Designing a minibinder against a MIP18 family-like domain

A tryptophan, the bulkiest of amino acids, lies in a loop of our target, a MIP18 family-like domain-containing protein. The starting design, a 67-residue minibinder, meets it and the surrounding surface with two helices. Everything said here about binding rests on predicted structures, with nothing measured.

Target sequence: MKSRCQGRLKAGGNIKKSKATREKLLKALKNVPDPELGISIVDLGLVYDVKINQQGQVEVLMTLTTMGCPLFDLIRDPVEATLMKIKGVKNVTVNLTFEPPWSVERMTEEAKVKLGFF

Starting binder: SMSPRDIAVMGHLIAAAFRNFKRKGELTPRRLRRWIRHLRRLLRQARSRRERRKLRRLLRKVRRAAQ

Predicted starting complex, target first:
């Protein structure tokens, strides 16, 4: 079932009264580090998508830089905890995917510069 | 299999992680063993003499910390 993002294109004050937006969710996720690398999961390009519906249900689609699947629980819990602090978020589901596989092209330019491979 | 650029990036990321967790006093045996495993995989795929030298040097550092 597809999640729908409820944007600010809706009429009236309902949109203006919402506290949670895709941008706020992504901003919060910048503070969640990869447990092996210590670099933000957003800066590494591990977050493929973030959606929220009218009921405050959030879906995060993300990947890992390695095939180390045992580390996903160490990322999932901080992601859920961080997003649950945002007003309007009722629950958070974090889905792991390797399609497409992660690559260096997904890192932000700032992250690449900070880490010294340019 | 990984591209040469992906091998180089992963090597840099492990090196950065090693410095960061060493500074924080968080070099656990389990983390070090995982990095050793990853570095050995990277070394098996690396074709460039320069990259192989960098990876070997990093692997030595991580192994010494694991002793």
């Amino acid at each position: 079932m597809k999640s729908r993002c409820q944007g600010r294109l809706k009429a009236g004050g309902n949109i203006k009264k919402s506290k949670a937006t895709r941008e706020k969710l992504l901003k919060a996720l910048k503070n969640v580090p990869d447990p092996e690398l210590g670099i933000s999961i957003v800066d590494l390009g591990l977050v493929y998508d973030v959606k929220i519906n009218q009921q405050g249900q959030v879906e995060v689609l993300m990947t890992l830089t390695t095939m180390g699947c045992p580390l996903f629980d160490l990322i999932r819990d901080p992601v859920e905890a961080t997003l649950m602090k945002i007003k309007g978020v009722k629950n958070v589901t974090v889905n792991l995917t390797f399609e497409p596989p992660w690559s260096v092209e997904r890192m932000t330019e700032e992250a690449k510069v900070k880490l010294g491979f340019f | 299999s990984m591209s040469p650029r992906d091998i180089a990036v992963m090597g840099h990321l492990i090196a950065a992680a090693f410095r960061n967790f060493k500074r924080k006093g968080e070099l656990t045996p389990r983390r070090l063993r995982r990095w050793i495993r990853h570095l050995r995989r990277l070394l098996r795929q690396a074709r460039s003499r320069r990259e192989r030298r960098k990876l070997r040097r990093l692997l030595r550092k991580v192994r010494r910390a694991a002793q």

On the binder's first helix, Met10 rests against the target's Trp102, while Val9, His12 and Leu13 gather around the target's Phe117. The second helix contributes binder residues 31, 34 and 38. Each round mutates the parent, the best design so far, and is judged against it.

Round 1 makes Leu13Val and Arg31Tyr, and predicted affinity falls. In the parent, Leu13 nestles among the target's Leu37, Leu44, Met107 and Phe117, and Arg31 hydrogen-bonds to the backbone of target Pro35. The variant cannot be placed reliably; valine's shorter reach or the missing arginine could be responsible.

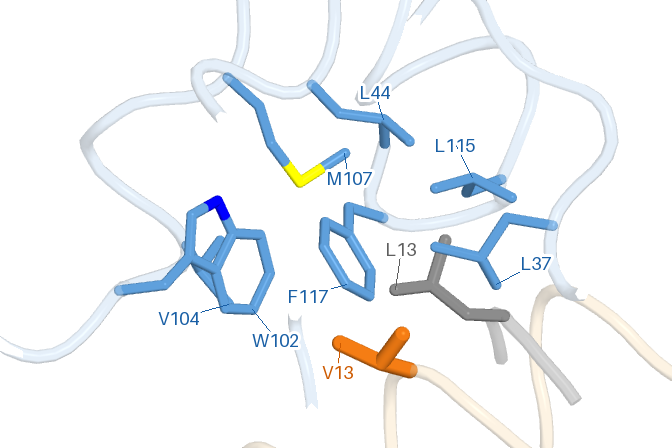
Leu13Val near target Leu37, Leu44, Met107 and Phe117, with the old side chain gray, the new one orange and the target's residues blue. Throughout, dashed lines are the polar contacts of just the one model drawn; the text counts only contacts that most of the models share.

In round 2, Asn20Phe is predicted to diminish binding. Asn20, on the first helix, only grazes target Gly38. With phenylalanine the binder's position becomes uncertain, perhaps because this spot suits a small polar group.

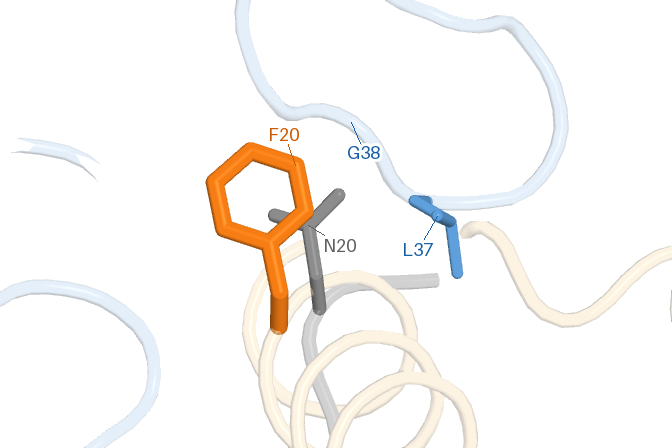
Asn20Phe beside target Leu37 and Gly38.

Round 3 pairs Phe21Tyr with Arg31Glu and gives a poorer predicted binder, with no dependable placement. Phe21 had lain against target Leu37 and Gly38. Glutamate cannot donate Arg31's hydrogen bond and brings negative charge toward target Glu36, though the added hydroxyl may also matter.

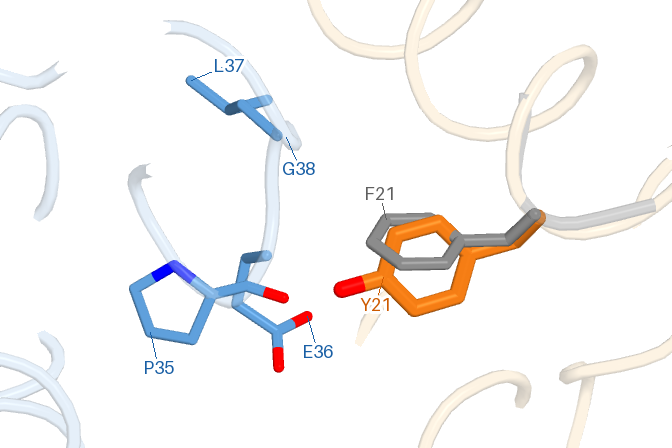
Phe21Tyr laid onto the parent's pose, by target Pro35, Glu36, Leu37 and Gly38.

Ala16Glu and Ala17Val, in round 4, lower predicted affinity. These first-helix alanines lie close to the target, Ala16 brushing its Leu115 and Ala17 touching its Leu37. Larger side chains may not fit, but the model is too uncertain to show it.

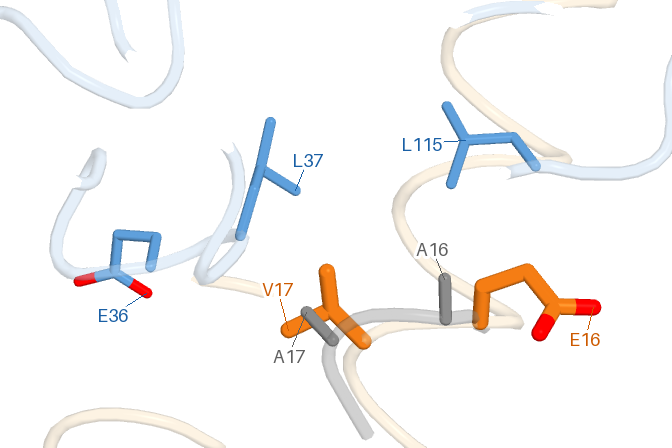
Ala16Glu and Ala17Val near target Glu36, Leu37 and Leu115.

Round 5 combines His12Arg, Phe21His and His38Gln, which are predicted to boost binding greatly. Arg12 stays against target Phe117 and adds a hydrogen bond to the backbone of target Gly116. His21 trades phenylalanine's nonpolar contacts for hydrogen bonds to target Glu36 and the backbone of Pro35 and Glu36. Gln38 gives up target Thr66 and just skims Met67.

Polar partners plausibly suit these loops, although no single mutation can take the credit. This design becomes the parent. In it, Leu13 reaches target Trp102, and Arg31 and Arg34 form salt bridges with target Glu36.

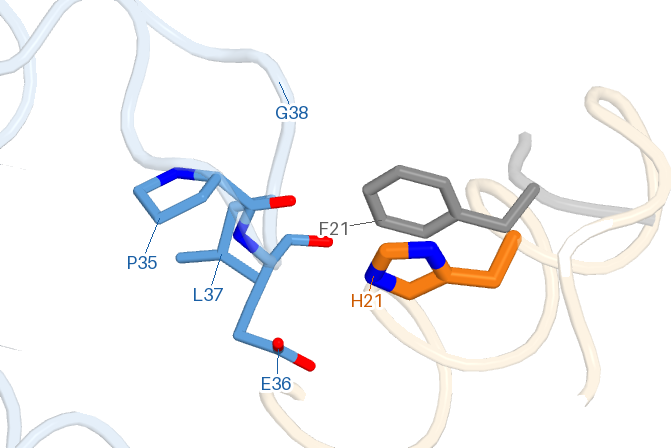
Phe21His beside target Pro35, Glu36, Leu37 and Gly38.

With Leu13Gly and Arg31His in round 6, predicted affinity falls sharply and no reliable arrangement emerges. Glycine removes the side chain lying against target Leu37, Thr65 and Trp102, and tends to loosen helices. Histidine, short and mostly neutral, is unlikely to replace Arg31's salt bridge.

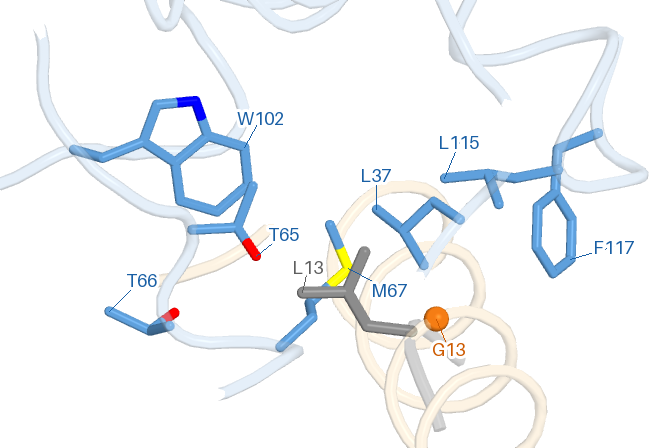
Leu13Gly among target Leu37, Thr65 and Trp102.

Round 7, Ala17Phe with Asn20Asp, yields a much poorer predicted binder whose placement is unclear. Ala17 sat against target Glu36, where a ring may be too large. Asn20 hydrogen-bonded to that residue's backbone, and aspartate swaps its donor group for a potentially repulsive charge.

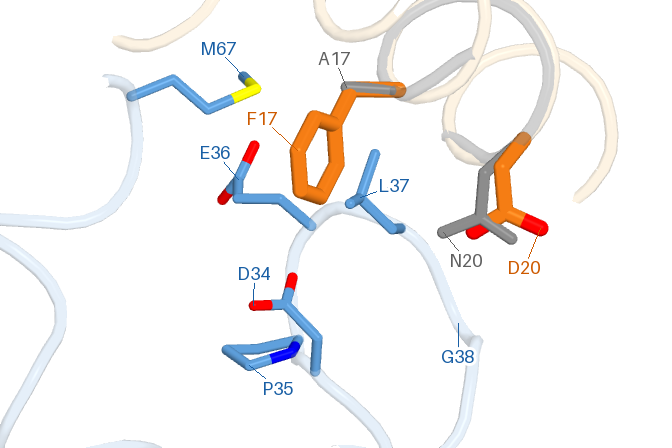
Ala17Phe and Asn20Asp laid onto the parent's pose, near target Pro35, Glu36 and Leu37.

Round 8 brings Leu13Met and Arg19Ile, and predicted affinity drops. Methionine keeps leucine's contacts with target Leu37, Thr65 and Trp102, while Ile19 loses only arginine's faint touch on target Lys114 and Leu115. The contacts do not explain the decline.

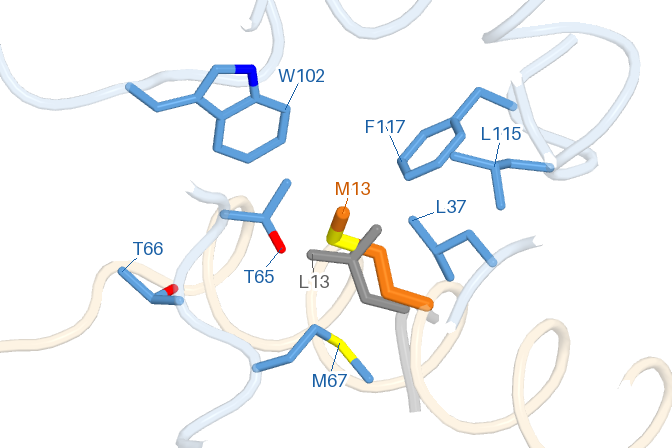
Leu13Met among target Leu37, Thr65 and Trp102.

Ala16Ile, alone in round 9, is predicted to diminish binding severely. Alanine lightly touched target Leu37 and Leu115, and isoleucine leaves the binder without a trustworthy position. As with glutamate earlier, the likely problem is too little room, even among hydrophobic neighbors.

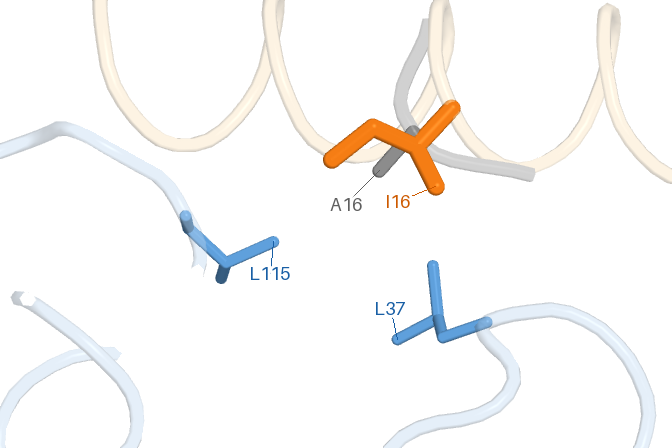
Ala16Ile near target Leu37 and Leu115.

In round 10, Arg19Tyr leaves predicted affinity about level, and the parent stays. Tyrosine gives up arginine's glancing contact with target Lys114 and Leu115, while the binder's Asn20 picks up target Leu37. Position 19 seems peripheral in this parent.

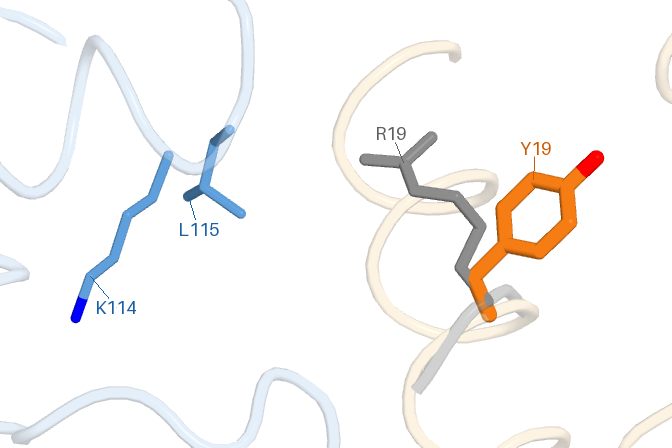
Arg19Tyr near target Lys114 and Leu115.

Round 11 introduces Asn20Tyr and Gln38Trp, making a poorer predicted binder. Tyr20 exchanges the backbone hydrogen bond to target Glu36 for contact with target Leu115. Trp38 lies against target Met67 and hydrogen-bonds to Glu36, but the binder shifts and its His21 loses the Glu36 side chain. The new contacts apparently fail to repay the old.

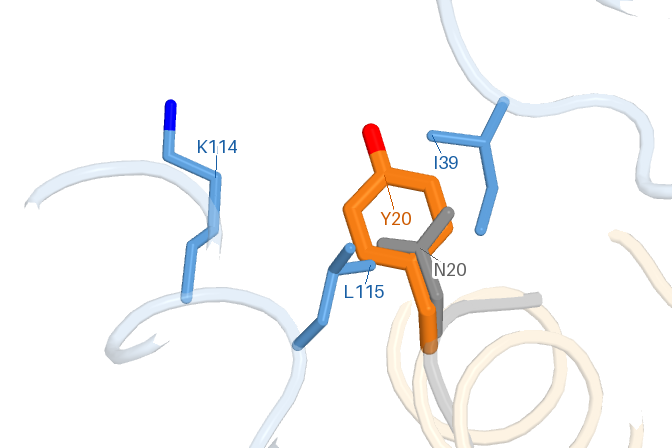
Asn20Tyr near target Ile39, Lys114 and Leu115, with the old binder laid onto the new pose.

Predicted affinity plunges in round 12, with Leu13Trp, Arg31Glu and Arg34Tyr. The model settles on no clear placement. Tryptophan may overfill leucine's space beside target Trp102, and both arginines that paired with target Glu36 are gone, one replaced by a like charge.

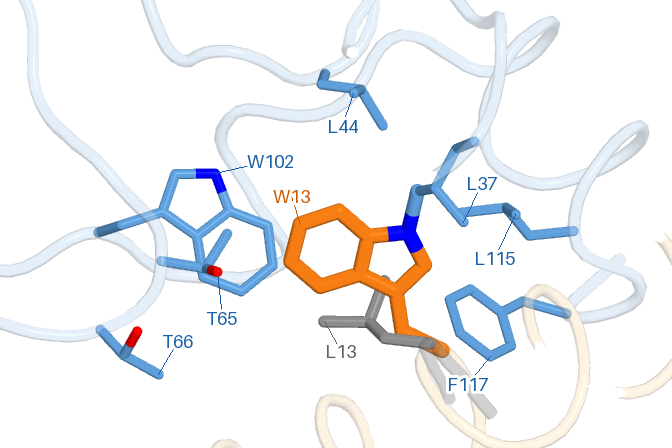
Leu13Trp among target Leu37, Thr65 and Trp102.

Round 13 tries Asn20Leu, Arg31Asn and Arg34Tyr, and predicted binding is far weaker, with the complex left uncertain. All three original residues bonded to target Glu36, through its backbone or its charge. The replacements are neutral and leucine's side chain cannot hydrogen-bond, which may leave that loop short of partners.

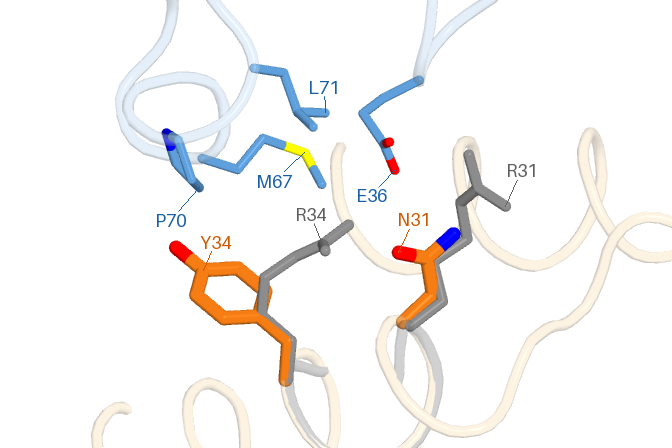
Arg31Asn and Arg34Tyr laid onto the parent's pose, near target Glu36, Met67 and Pro70.

Arg34Tyr and Gln38Phe, in round 14, are predicted to diminish binding. Tyr34 abandons the salt bridge to target Glu36, hydrogen-bonds to the backbone of target Thr66 and Met67, and leans on Met67 and Pro70. Phe38 moves from the edge of Met67 onto Thr66. Added contacts evidently need not improve a design.

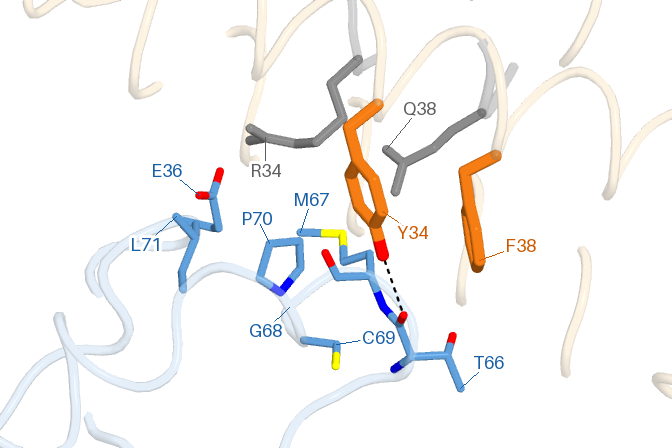
Arg34Tyr and Gln38Phe near target Glu36, Thr66, Met67 and Pro70.

Round 15 makes Ala8Asp and Arg12His, and predicted affinity rises. Asp8 just reaches target Phe117, where alanine had no lasting contact. The restored His12 keeps arginine's contact with Phe117 and its backbone hydrogen bond to target Gly116, and also settles against that glycine. The binder's Arg19 gains a hydrogen bond to the backbone of target Lys114. A compact ring may fit this loop better, though Asp8 could contribute. Both mutations carry forward.

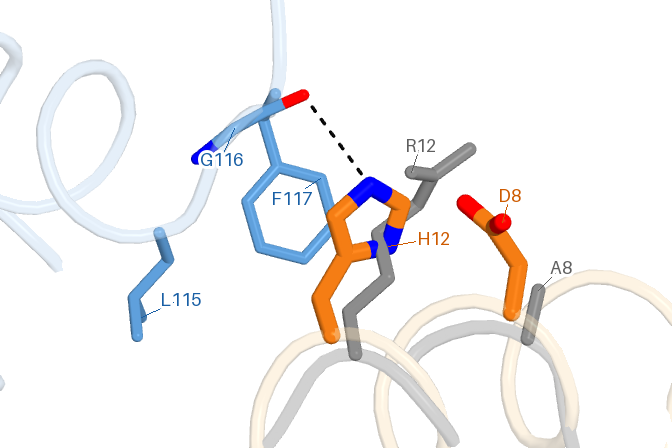
Ala8Asp and Arg12His near target Leu115, Gly116 and Phe117.

Round 16, with Asp8Glu, Leu13Val and Ala17Ile, gives a far poorer predicted binder that cannot be positioned reliably. Asp8 was marginal, but Leu13 touched target Leu37, Met67, Trp102 and Leu115, and Ala17 fitted against target Glu36 and Met67. Shrinking the leucine while enlarging the alanine may spoil the helix's fit.

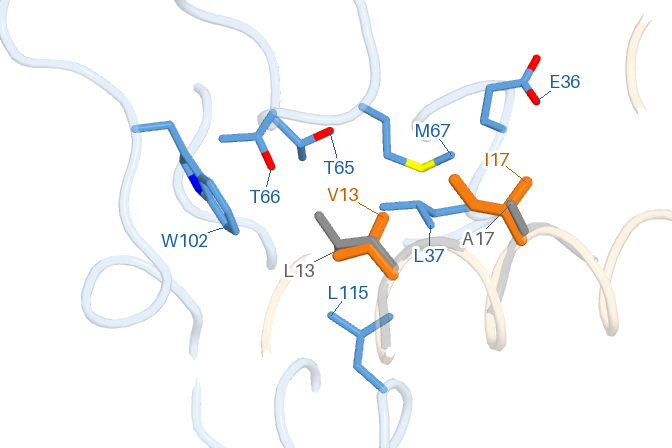
Leu13Val and Ala17Ile laid onto the parent's pose, near target Glu36, Leu37, Met67 and Trp102.

In round 17, Arg5Trp, Val9Glu and Arg34Lys are predicted to diminish binding greatly. Trp5 loses arginine's salt bridge to target Glu105. Glu9 loses valine's contact with target Trp102 and sets a charge against the nonpolar Val104 and Phe117. Lys34 drops the bridge to target Glu36 and merely brushes Met67. Any of these could be costly.

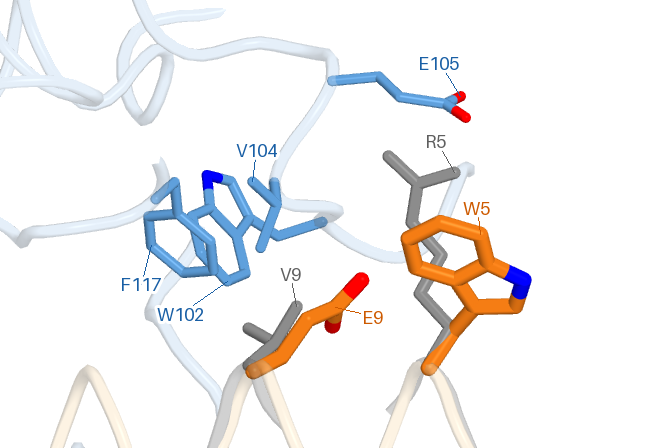
Arg5Trp and Val9Glu near target Trp102, Val104, Glu105 and Phe117.

Predicted affinity falls steeply with Ala17Arg in round 18. Arginine keeps alanine's contact with target Glu36, exchanges Met67 for Leu37 and hydrogen-bonds to Thr65. Meanwhile the binder's Met10 loses target Thr66 and Met67, and its His12 no longer lies against target Gly116. Bulk here probably props the helix away, consistent with the valine, phenylalanine and isoleucine variants.

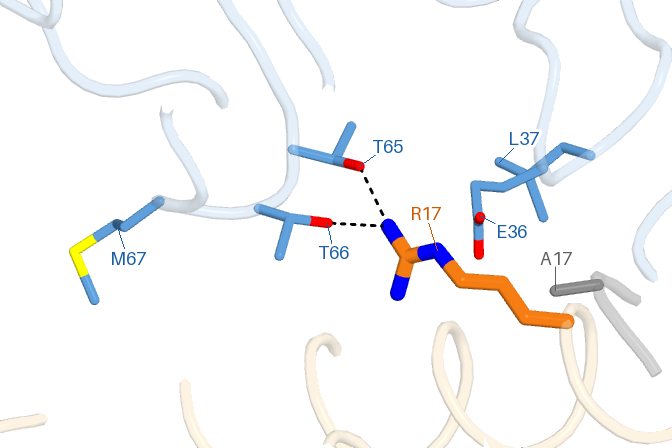
Ala17Arg among target Glu36, Leu37, Thr65, Thr66 and Met67.

Round 19 makes Gln38Arg, a better predicted binder and the new parent. Where glutamine skimmed target Met67, arginine lies along it and hydrogen-bonds to its backbone, probably thanks to its longer reach. The gain comes even though the binder's Met10 and Ala17 lose Met67 and its Arg34 loses the bridge to target Glu36.

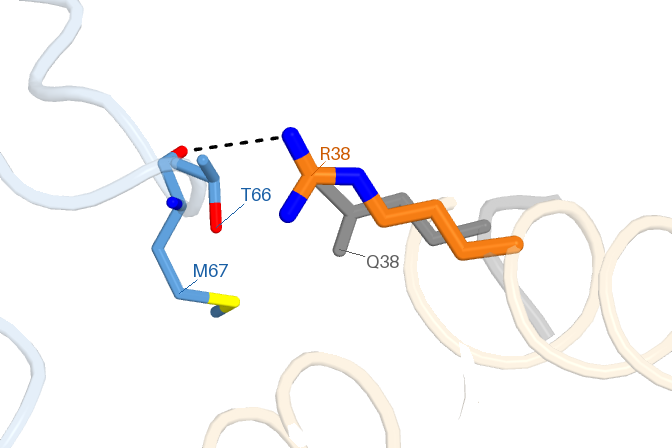
Gln38Arg beside target Thr66 and Met67.

This design is the best overall, a far better predicted binder than the start, with a confidently modelled interface. Its net mutations are Ala8Asp, Phe21His and His38Arg.

Final binder: SMSPRDIDVMGHLIAAAFRNHKRKGELTPRRLRRWIRRLRRLLRQARSRRERRKLRRLLRKVRRAAQ

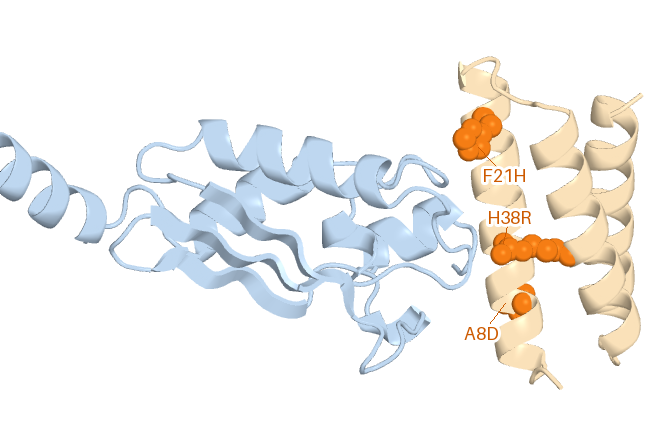
The final complex, with the target pale blue, the binder pale orange and the side chains that differ from the start as orange spheres.

The predictions favor a nonpolar center with polar contacts around it. Binder Val9 and Leu13 supply modest hydrophobic side chains for the target's Leu37, Met67, Trp102, Val104 and Phe117, with Met10 against target Thr66. The target's loops suit hydrogen-bond donors: His12 for Gly116, Asn20 and His21 for the Pro35 and Glu36 region, and Arg38 for Met67. Positive charge at binder positions 5 and 31 meets target Glu105 and Glu36, respectively.

The clearest things to avoid are anything larger than alanine at binder positions 16 and 17, and an aromatic ring in place of Asn20. Replacing Leu13 or Arg31, putting a charge at position 9, or placing acids near target Glu36 also accompanies weaker predicted binding, though only ever in combination with other mutations.